Q: The target is phage tail protein X from Alphaproteobacteria.

Target sequence: MDSVRAIEGDTLDALIWRARGLGPVDLPAVLAANPGLAALGPVLPKGTPVRLPDTPTPAAKVRDTLNLWD

Starting minibinder: SSAVKRYARELIEIARNSEVYSEEFIERMREAFRKLIEAISSYPRVARILRKGAEGFIELARRNPGRRISSSAIIWLPVFLKEVVEELERQQ

Modelled complex:
């Protein structure tokens, strides 16, 4: 499993775009693949390892993430 | 626990009903984060996690004044709050 590391000032969306061209729709799958990553804040500490999922994010998972608190 | 979840939902509702990183949005988010931090202040490790994430969010908003609130911030926030509540439950 390949991890990519955050550089200084990375948001998660910047990291996943740079590493694999992934977009905001892929954030729920990335967050699910990296338990505790959200707790580090929306801007990642330098060097944070991030695992990148191989499969496309289903639309239902994006909806479920947006509605976690409904 | 009920108050904590209520304050977490308030944060999500503010973000959901706002379009841009305005000064008004930033102030509303800061105040809503403050209420939640105060509500869990008896658990200082969890409060520290929440405070750090809140500070990171406010900094992100301040470096993007007037810009559209990003989809990444909208997706991050509910996951972050769930992780905070899960950590709180582990310490209770």
């Amino acid at each position: 499993m390949d991890s990519v590391r955050a550089i200084e000032g990375d948001t998660l969306d910047a990291l996943i775009w740079r590493a694999r061209g992934l977009g905001p729709v892929d954030l729920p799958a990335v967050l699910a693949a990296n338990p505790g990553l959200a707790a580090l804040g929306p801007v990642l500490p330098k060097g944070t390892p991030v695992r990148l999922p191989d499969t496309p994010t289903p639309a239902a998972k994006v909806r479920d993430t947006l509605n976690l608190w409904d | 626990s009920s108050a904590v979840k209520r304050y977490a939902r308030e944060l999500i509702e503010i973000a959901r009903n706002s379009e841009v990183y305005s000064e008004e949005f930033i102030e509303r988010m800061r105040e809503a984060f403050r209420k939640l931090i105060e509500a869990i202040s008896s658990y200082p490790r969890v409060a520290r996690i929440l405070r750090k994430g809140a500070e990171g969010f406010i900094e992100l908003a301040r470096r993007n004044p007037g810009r559209r609130i990003s989809s990444s911030a909208i997706i991050w926030l509910p996951v972050f709050l769930k992780e905070v509540v899960e950590e709180l439950e582990r310490q209770q």

All structures and binding outcomes here are computed predictions, not measurements.

How does the R9F/G56I/E83M variant bind compared with the starting design?

A: It is predicted to bind far more weakly. In the starting binder, R9 on helix 1 lies against target W69 and hydrogen-bonds to its backbone. G56 on helix 3 grazes target P42 and V43, and E83 on helix 4 hydrogen-bonds to the backbone of target G36 and A39. The hydrophobic replacements cannot make those bonds, and isoleucine may crowd the target loop, but the variant has no reliable modelled placement to confirm this. The start remains the running best.

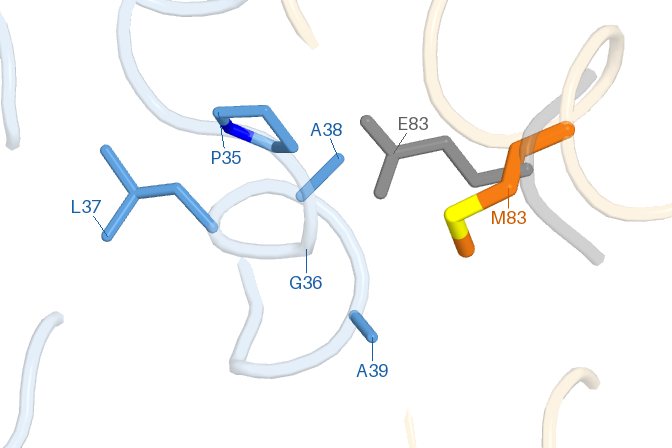
E83M near target G36, A38 and A39, with the old side chain gray, the new one orange and target residues blue. Here and below, any dashes link polar atoms that lie close in one sampled model; the discussion ignores those that don't recur across predictions.

Q: If we swap in K5E/R16E/V85M, does the binder hold on any differently?

A: Yes, its predicted hold weakens. Binder K5 and V85 rest against target W69, while R16 forms a salt bridge with target D70 and a hydrogen bond to the L66 backbone. None of the replacements keeps a steady contact, and other binder contacts with W69 disappear too. Turning positive charges negative near an aspartate plausibly contributes. The mutations are set aside.

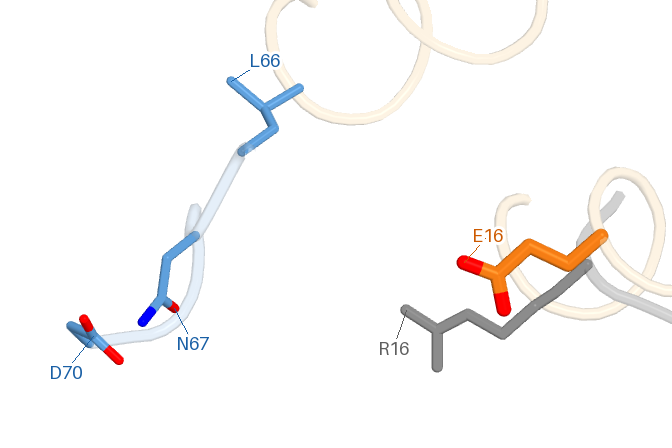
R16E beside target L66, N67 and D70.

Q: Does R9M/I12V/G56L undermine what the running best does well?

A: Yes, severely, according to the prediction, so the start stays. Binder R9 and I12 both lean on target W69, and leucine adds bulk where G56 skims target P42 and V43. No trustworthy complex emerges, leaving lost contact and crowding as possible causes.

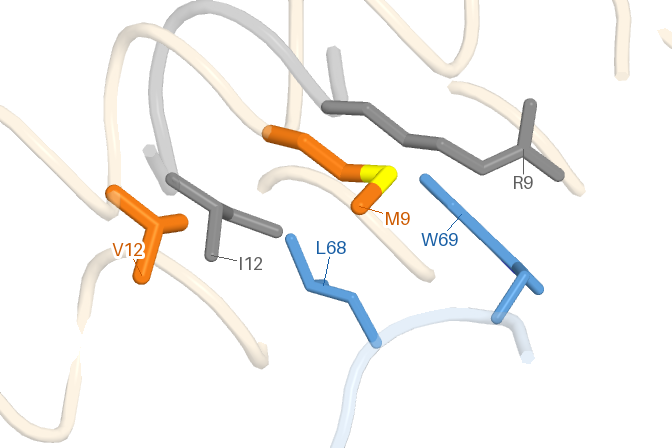
R9M and I12V with target L68 and W69.

Q: Would passing over I12V/P78E mean missing a better binder?

A: Yes, it is predicted to bind better and becomes the running best. The shorter V12 gives up steady contact with target W69. Binder P78 sits against target L68 and makes a backbone hydrogen bond to W69, whereas E78 only brushes that stretch. Elsewhere, binder I75 gains target P24 and V79 gains target P28, although binder R9 and R16 lose hydrogen bonds. The contacts do not readily explain the gain; removing a proline may let helix 4 settle more favorably.

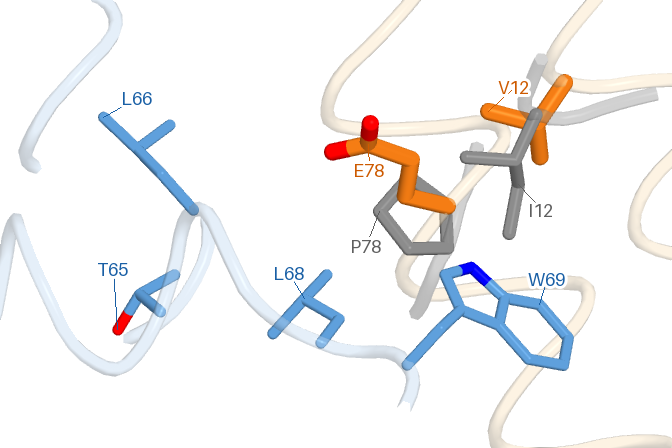
P78E and I12V near target L66, L68 and W69.

Q: How does F57A/E78W/V79A compare with the running best?

A: Its computed binding is much weaker, and it is not kept. Binder W78 makes fuller contact with target L66 and L68 than glutamate does, but A79 retains only target L31, where valine also reaches P28. Binder position 57 grazes target P42 either way, so losing that phenylalanine may matter more to the binder's own core. No single mutation can be blamed.

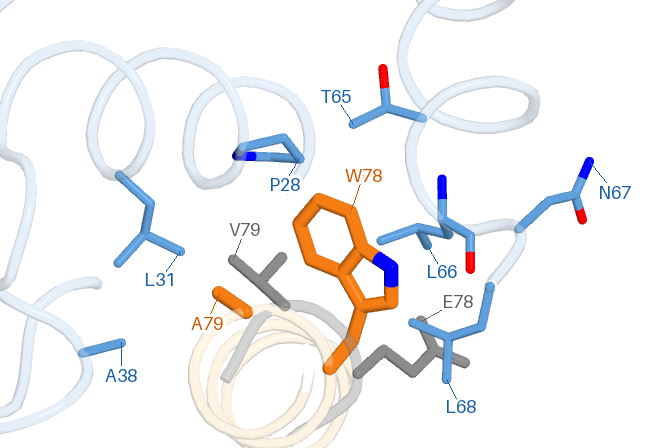
E78W and V79A with target P28, L31, L66 and L68.

Q: With K52L/R63I/S72H swapped in, does the grip change?

A: Yes, it is predicted to loosen greatly. In the running best, which stays, K52 lies against target L40, R63 skims target G9 and V43, and S72 hydrogen-bonds to target D13. The variant cannot be placed with confidence. Histidine may be too large for the serine's spot, though trading charged side chains for hydrophobic ones could also hurt.

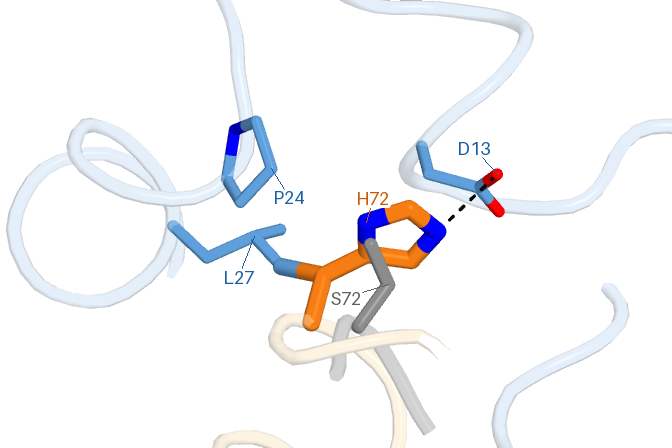
S72H beside target D13, P24 and L27.

Q: Does S42G compromise what the binder already does?

A: No, it roughly keeps pace in the prediction. Binder position 42 is in a loop, and neither serine nor glycine there has a steady contact with the target. S42 stays.

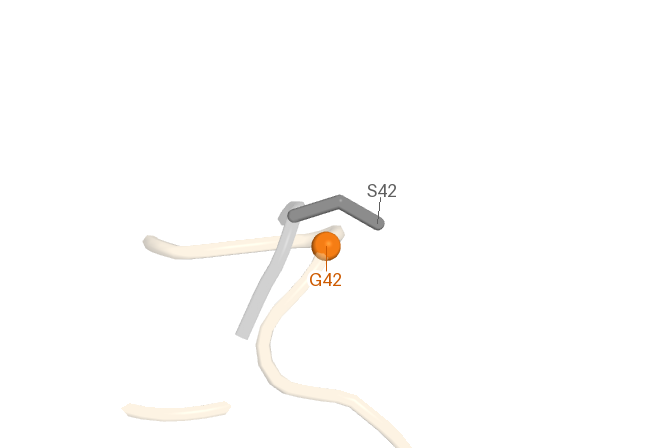
S42G, with no target residue close enough to draw.

Q: If I leave E83D off the panel, do I miss a better binder?

A: No, expected binding is about the same, so E83 stays. In the running best it only grazes target A38, as does the shorter aspartate with the same charge. Binder R16 regains its hydrogen bond to the target L66 backbone, while binder V79 loses target P28.

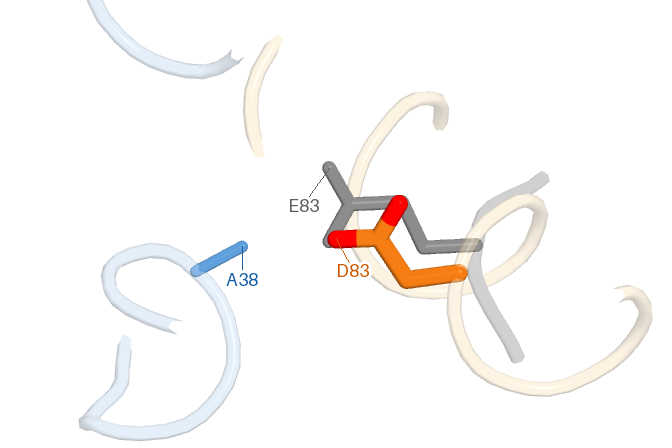
E83D next to target A38.

Q: Describe how S72G/A73I/Q91A binds compared with the running best.

A: It is predicted to bind more tightly, and all three mutations are carried forward. G72 gives up serine's hydrogen bond to target D13, but binder S70, in the adjacent loop, forms one instead. I73 reaches target T11, where alanine has no steady contact, plausibly because the longer hydrophobic chain can meet threonine's methyl group. Binder position 91 has no lasting contact either way. The individual contributions cannot be separated.

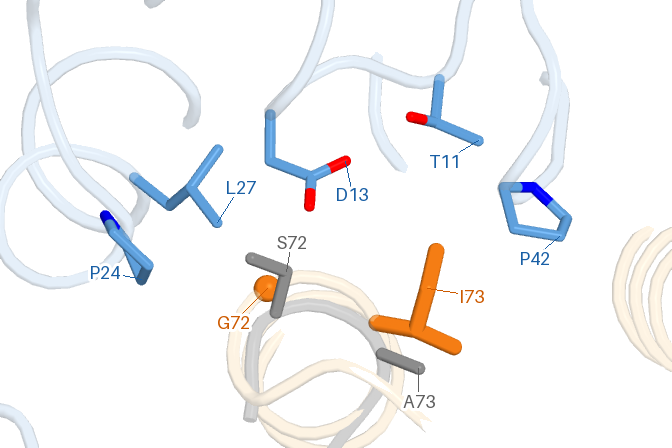
S72G and A73I with target T11, D13, P24 and L27.

Q: Does swapping in R16E/G56A/I73P alter the hold?

A: Yes, the modelled hold is far weaker, so the running best stands. P73 loses isoleucine's contact with target T11 and merely brushes D13, and E16 loses arginine's light touch on target L66. Binder A56 sits more fully against target P42 than glycine does, and other contacts appear, but added contact does not ensure a better result. Proline, which lacks a backbone NH, may also reshape the start of helix 4.

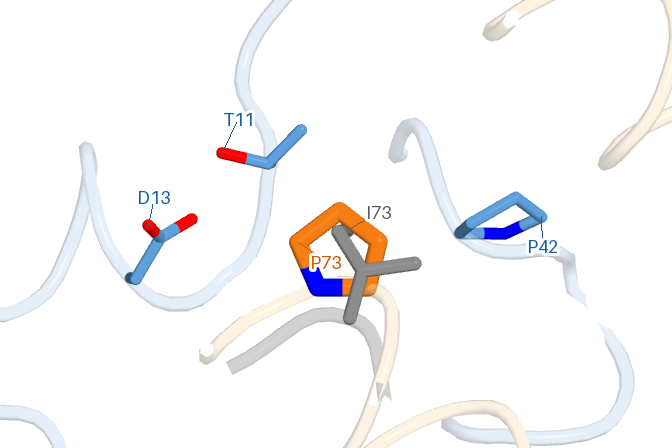
I73P near target T11, D13 and P42.

Q: Does K82W/E83L undercut the running best?

A: Yes, predicted binding declines, and the pair is dropped. Binder K82 and E83 only skim target W69 and A38, respectively, whereas W82 settles against target L68 and W69, and L83 against target L31. However, binder S70 loses its hydrogen bond to target D13, and binder W76 loses its bond to the target A38 backbone. The new hydrophobic contacts may pull helix 4 out of its earlier fit.

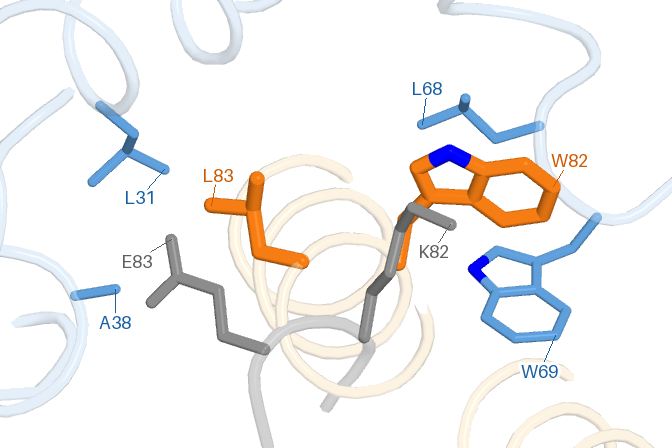
K82W and E83L with target L31, A38, L68 and W69.

Q: Would skipping V12I/L60Y/P65S cost us a better binder?

A: No, it is expected to bind more weakly and is left out. Binder V12 touches target W69 in the current running best, and isoleucine does too. Y60 keeps leucine's contacts with target P42 and V43 and adds T11, while binder loop position 65 stays out of steady contact. The hydrogen bond from binder S70 to target D13 disappears again, perhaps because the larger ring shifts the fit nearby.

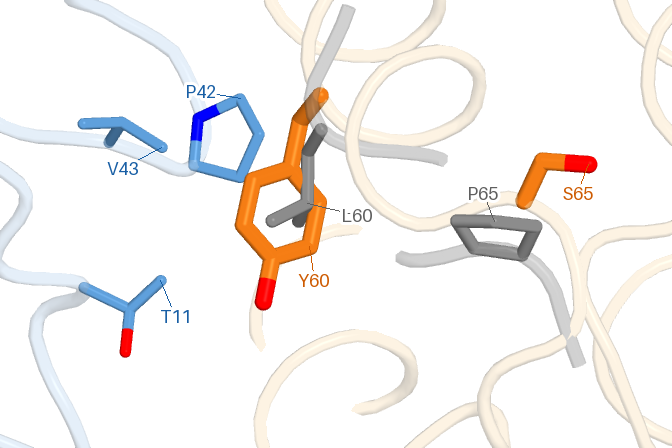
L60Y and P65S, with target T11, P42 and V43.

Q: How does E78K bind relative to the running best?

A: It binds more tightly in the prediction and is carried forward. Binder E78 by now rests against target W69. Lysine lies along both L68 and W69, hydrogen-bonds to the target L66 backbone, and bonds to W69 through its own backbone. On helix 1, binder K5 and R9 regain W69, and R16 regains its salt bridge with target D70. This lone mutation earns the credit, probably because lysine offers a flexible hydrocarbon stem with a hydrogen-bond donor at its tip, and removes a negative charge near the target's acidic end.

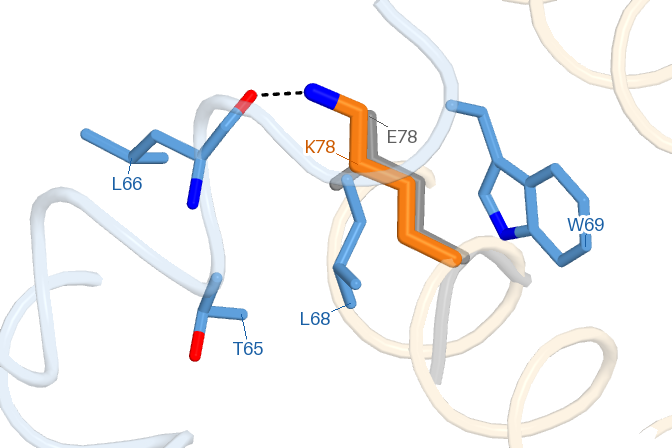
E78K beside target T65, L66, L68 and W69.

Q: If we put in K52S/G56Y/I73M, does the binder hold on differently?

A: Yes, it is predicted to hold far less well, and nothing is kept. Binder K52 and I73 contact target L40 and T11, respectively, and G56 lightly meets target P42. The variant has no dependable bound arrangement. Serine may be too short to reach L40, and tyrosine may not fit where helix 3 passes the target loop.

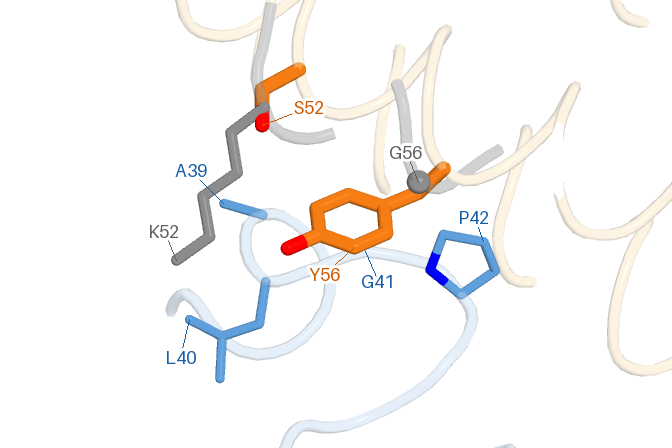
G56Y and K52S near target L40, G41 and P42.

Q: Does A8L undermine the running best's binding?

A: Yes, in the model it does, so A8 stays. Both alanine and leucine touch target W69 from helix 1, but with leucine, binder K5 and R9 lose that tryptophan and binder K52 loses target L40. A small side chain here seems to leave room for its neighbors to gather around the ring.

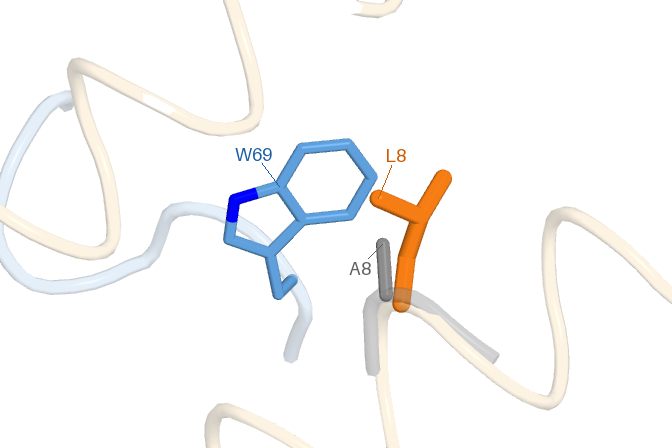
A8L against target W69.

Q: Would I miss a better binder by omitting F57Y/G72Y?

A: No, computed binding falls sharply, and the running best is unchanged. Binder position 57 still just grazes target P42. Where G72 skims target D13 and L27, Y72 presses against target T11, L12, D13, L27 and P42, with hydrogen bonds to the L12 and P42 backbones. Yet binder V12, R16 and K52 lose target W69, D70 and L40, respectively. The ring may wedge the partners into a poorer fit, though the new hydroxyl on binder Y57 could also be at fault.

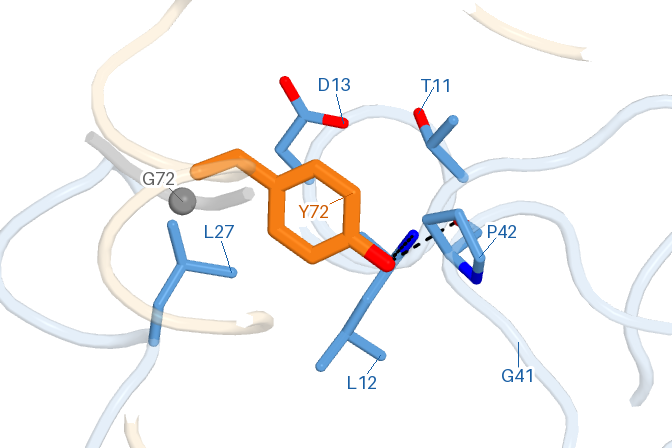
G72Y among target T11, L12, D13, L27 and P42.

Q: Describe how L60I/F80V/E83V compares with the running best.

A: It is predicted to bind much more weakly and is not adopted. Binder L60 covers target T11, P42 and V43, while F80 lies over target A38 and A39, which binder E83 only brushes. With no reliable complex for the variant, the cause is uncertain. Valine may lack phenylalanine's reach, and all three replacements branch next to the backbone, which tends to disfavor helices.

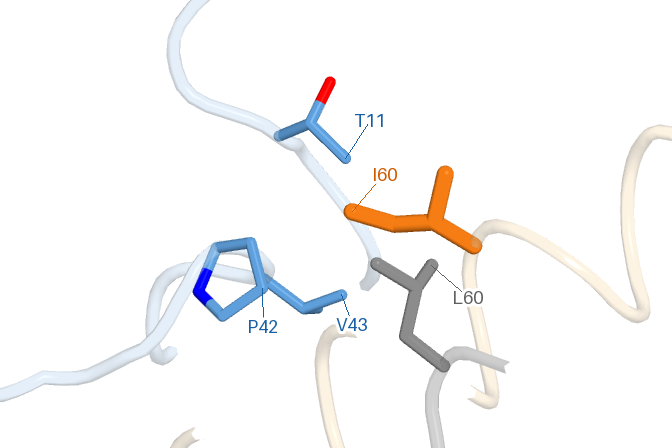
L60I with target T11, P42 and V43.

Q: Which design comes out best overall?

A: The one carrying I12V/S72G/A73I/P78K/Q91A. It is predicted to bind far better than the start, and its interface is modelled with confidence.

Final sequence: SSAVKRYARELVEIARNSEVYSEEFIERMREAFRKLIEAISSYPRVARILRKGAEGFIELARRNPGRRISSGIIIWLKVFLKEVVEELERAQ

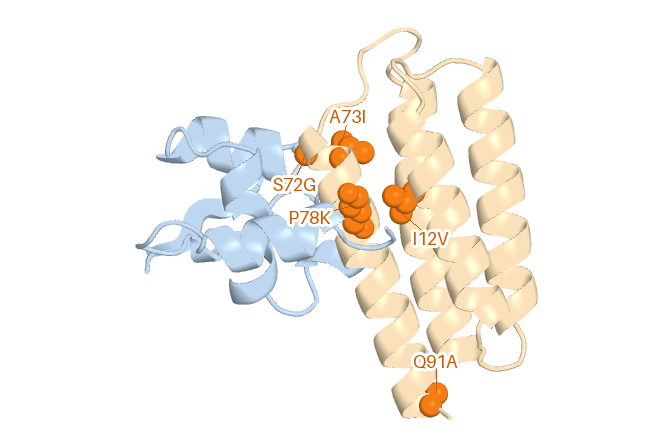
The whole final complex, with the target pale blue, the binder pale orange and side chains that differ from the start as orange spheres.

Q: What does this target want from a binder?

A: The predictions favor a cradle for target W69, built from a small binder A8, hydrophobic V12, L81 and V85, and the long stems of K5, R9 and K78. Lysine at 78 has the clearest support, since it helps as a single mutation. Beside the cradle, binder K82 meets target L68, and a positive R16 pairs with target D70.

Along helix 4, they favor aliphatic I75 and V79 against target P24, L27 and L31, and aromatic W76 and F80 over target A38 and its neighbors. From helix 3, binder K52 and L60 cover the target loop from L40 to V43. Near target T11 and D13, the favored binder combination is a hydrogen-bonding S70, a tiny G72 and a hydrophobic I73.

The predictions argue against leucine at binder position 8. Less certainly, because these mutations come in groups, they disfavor replacing G56, putting a ring at 72, an acid at 16 or proline at 73, and shrinking V79 or F80. Extra bulk that wins a local contact often loses others across the interface.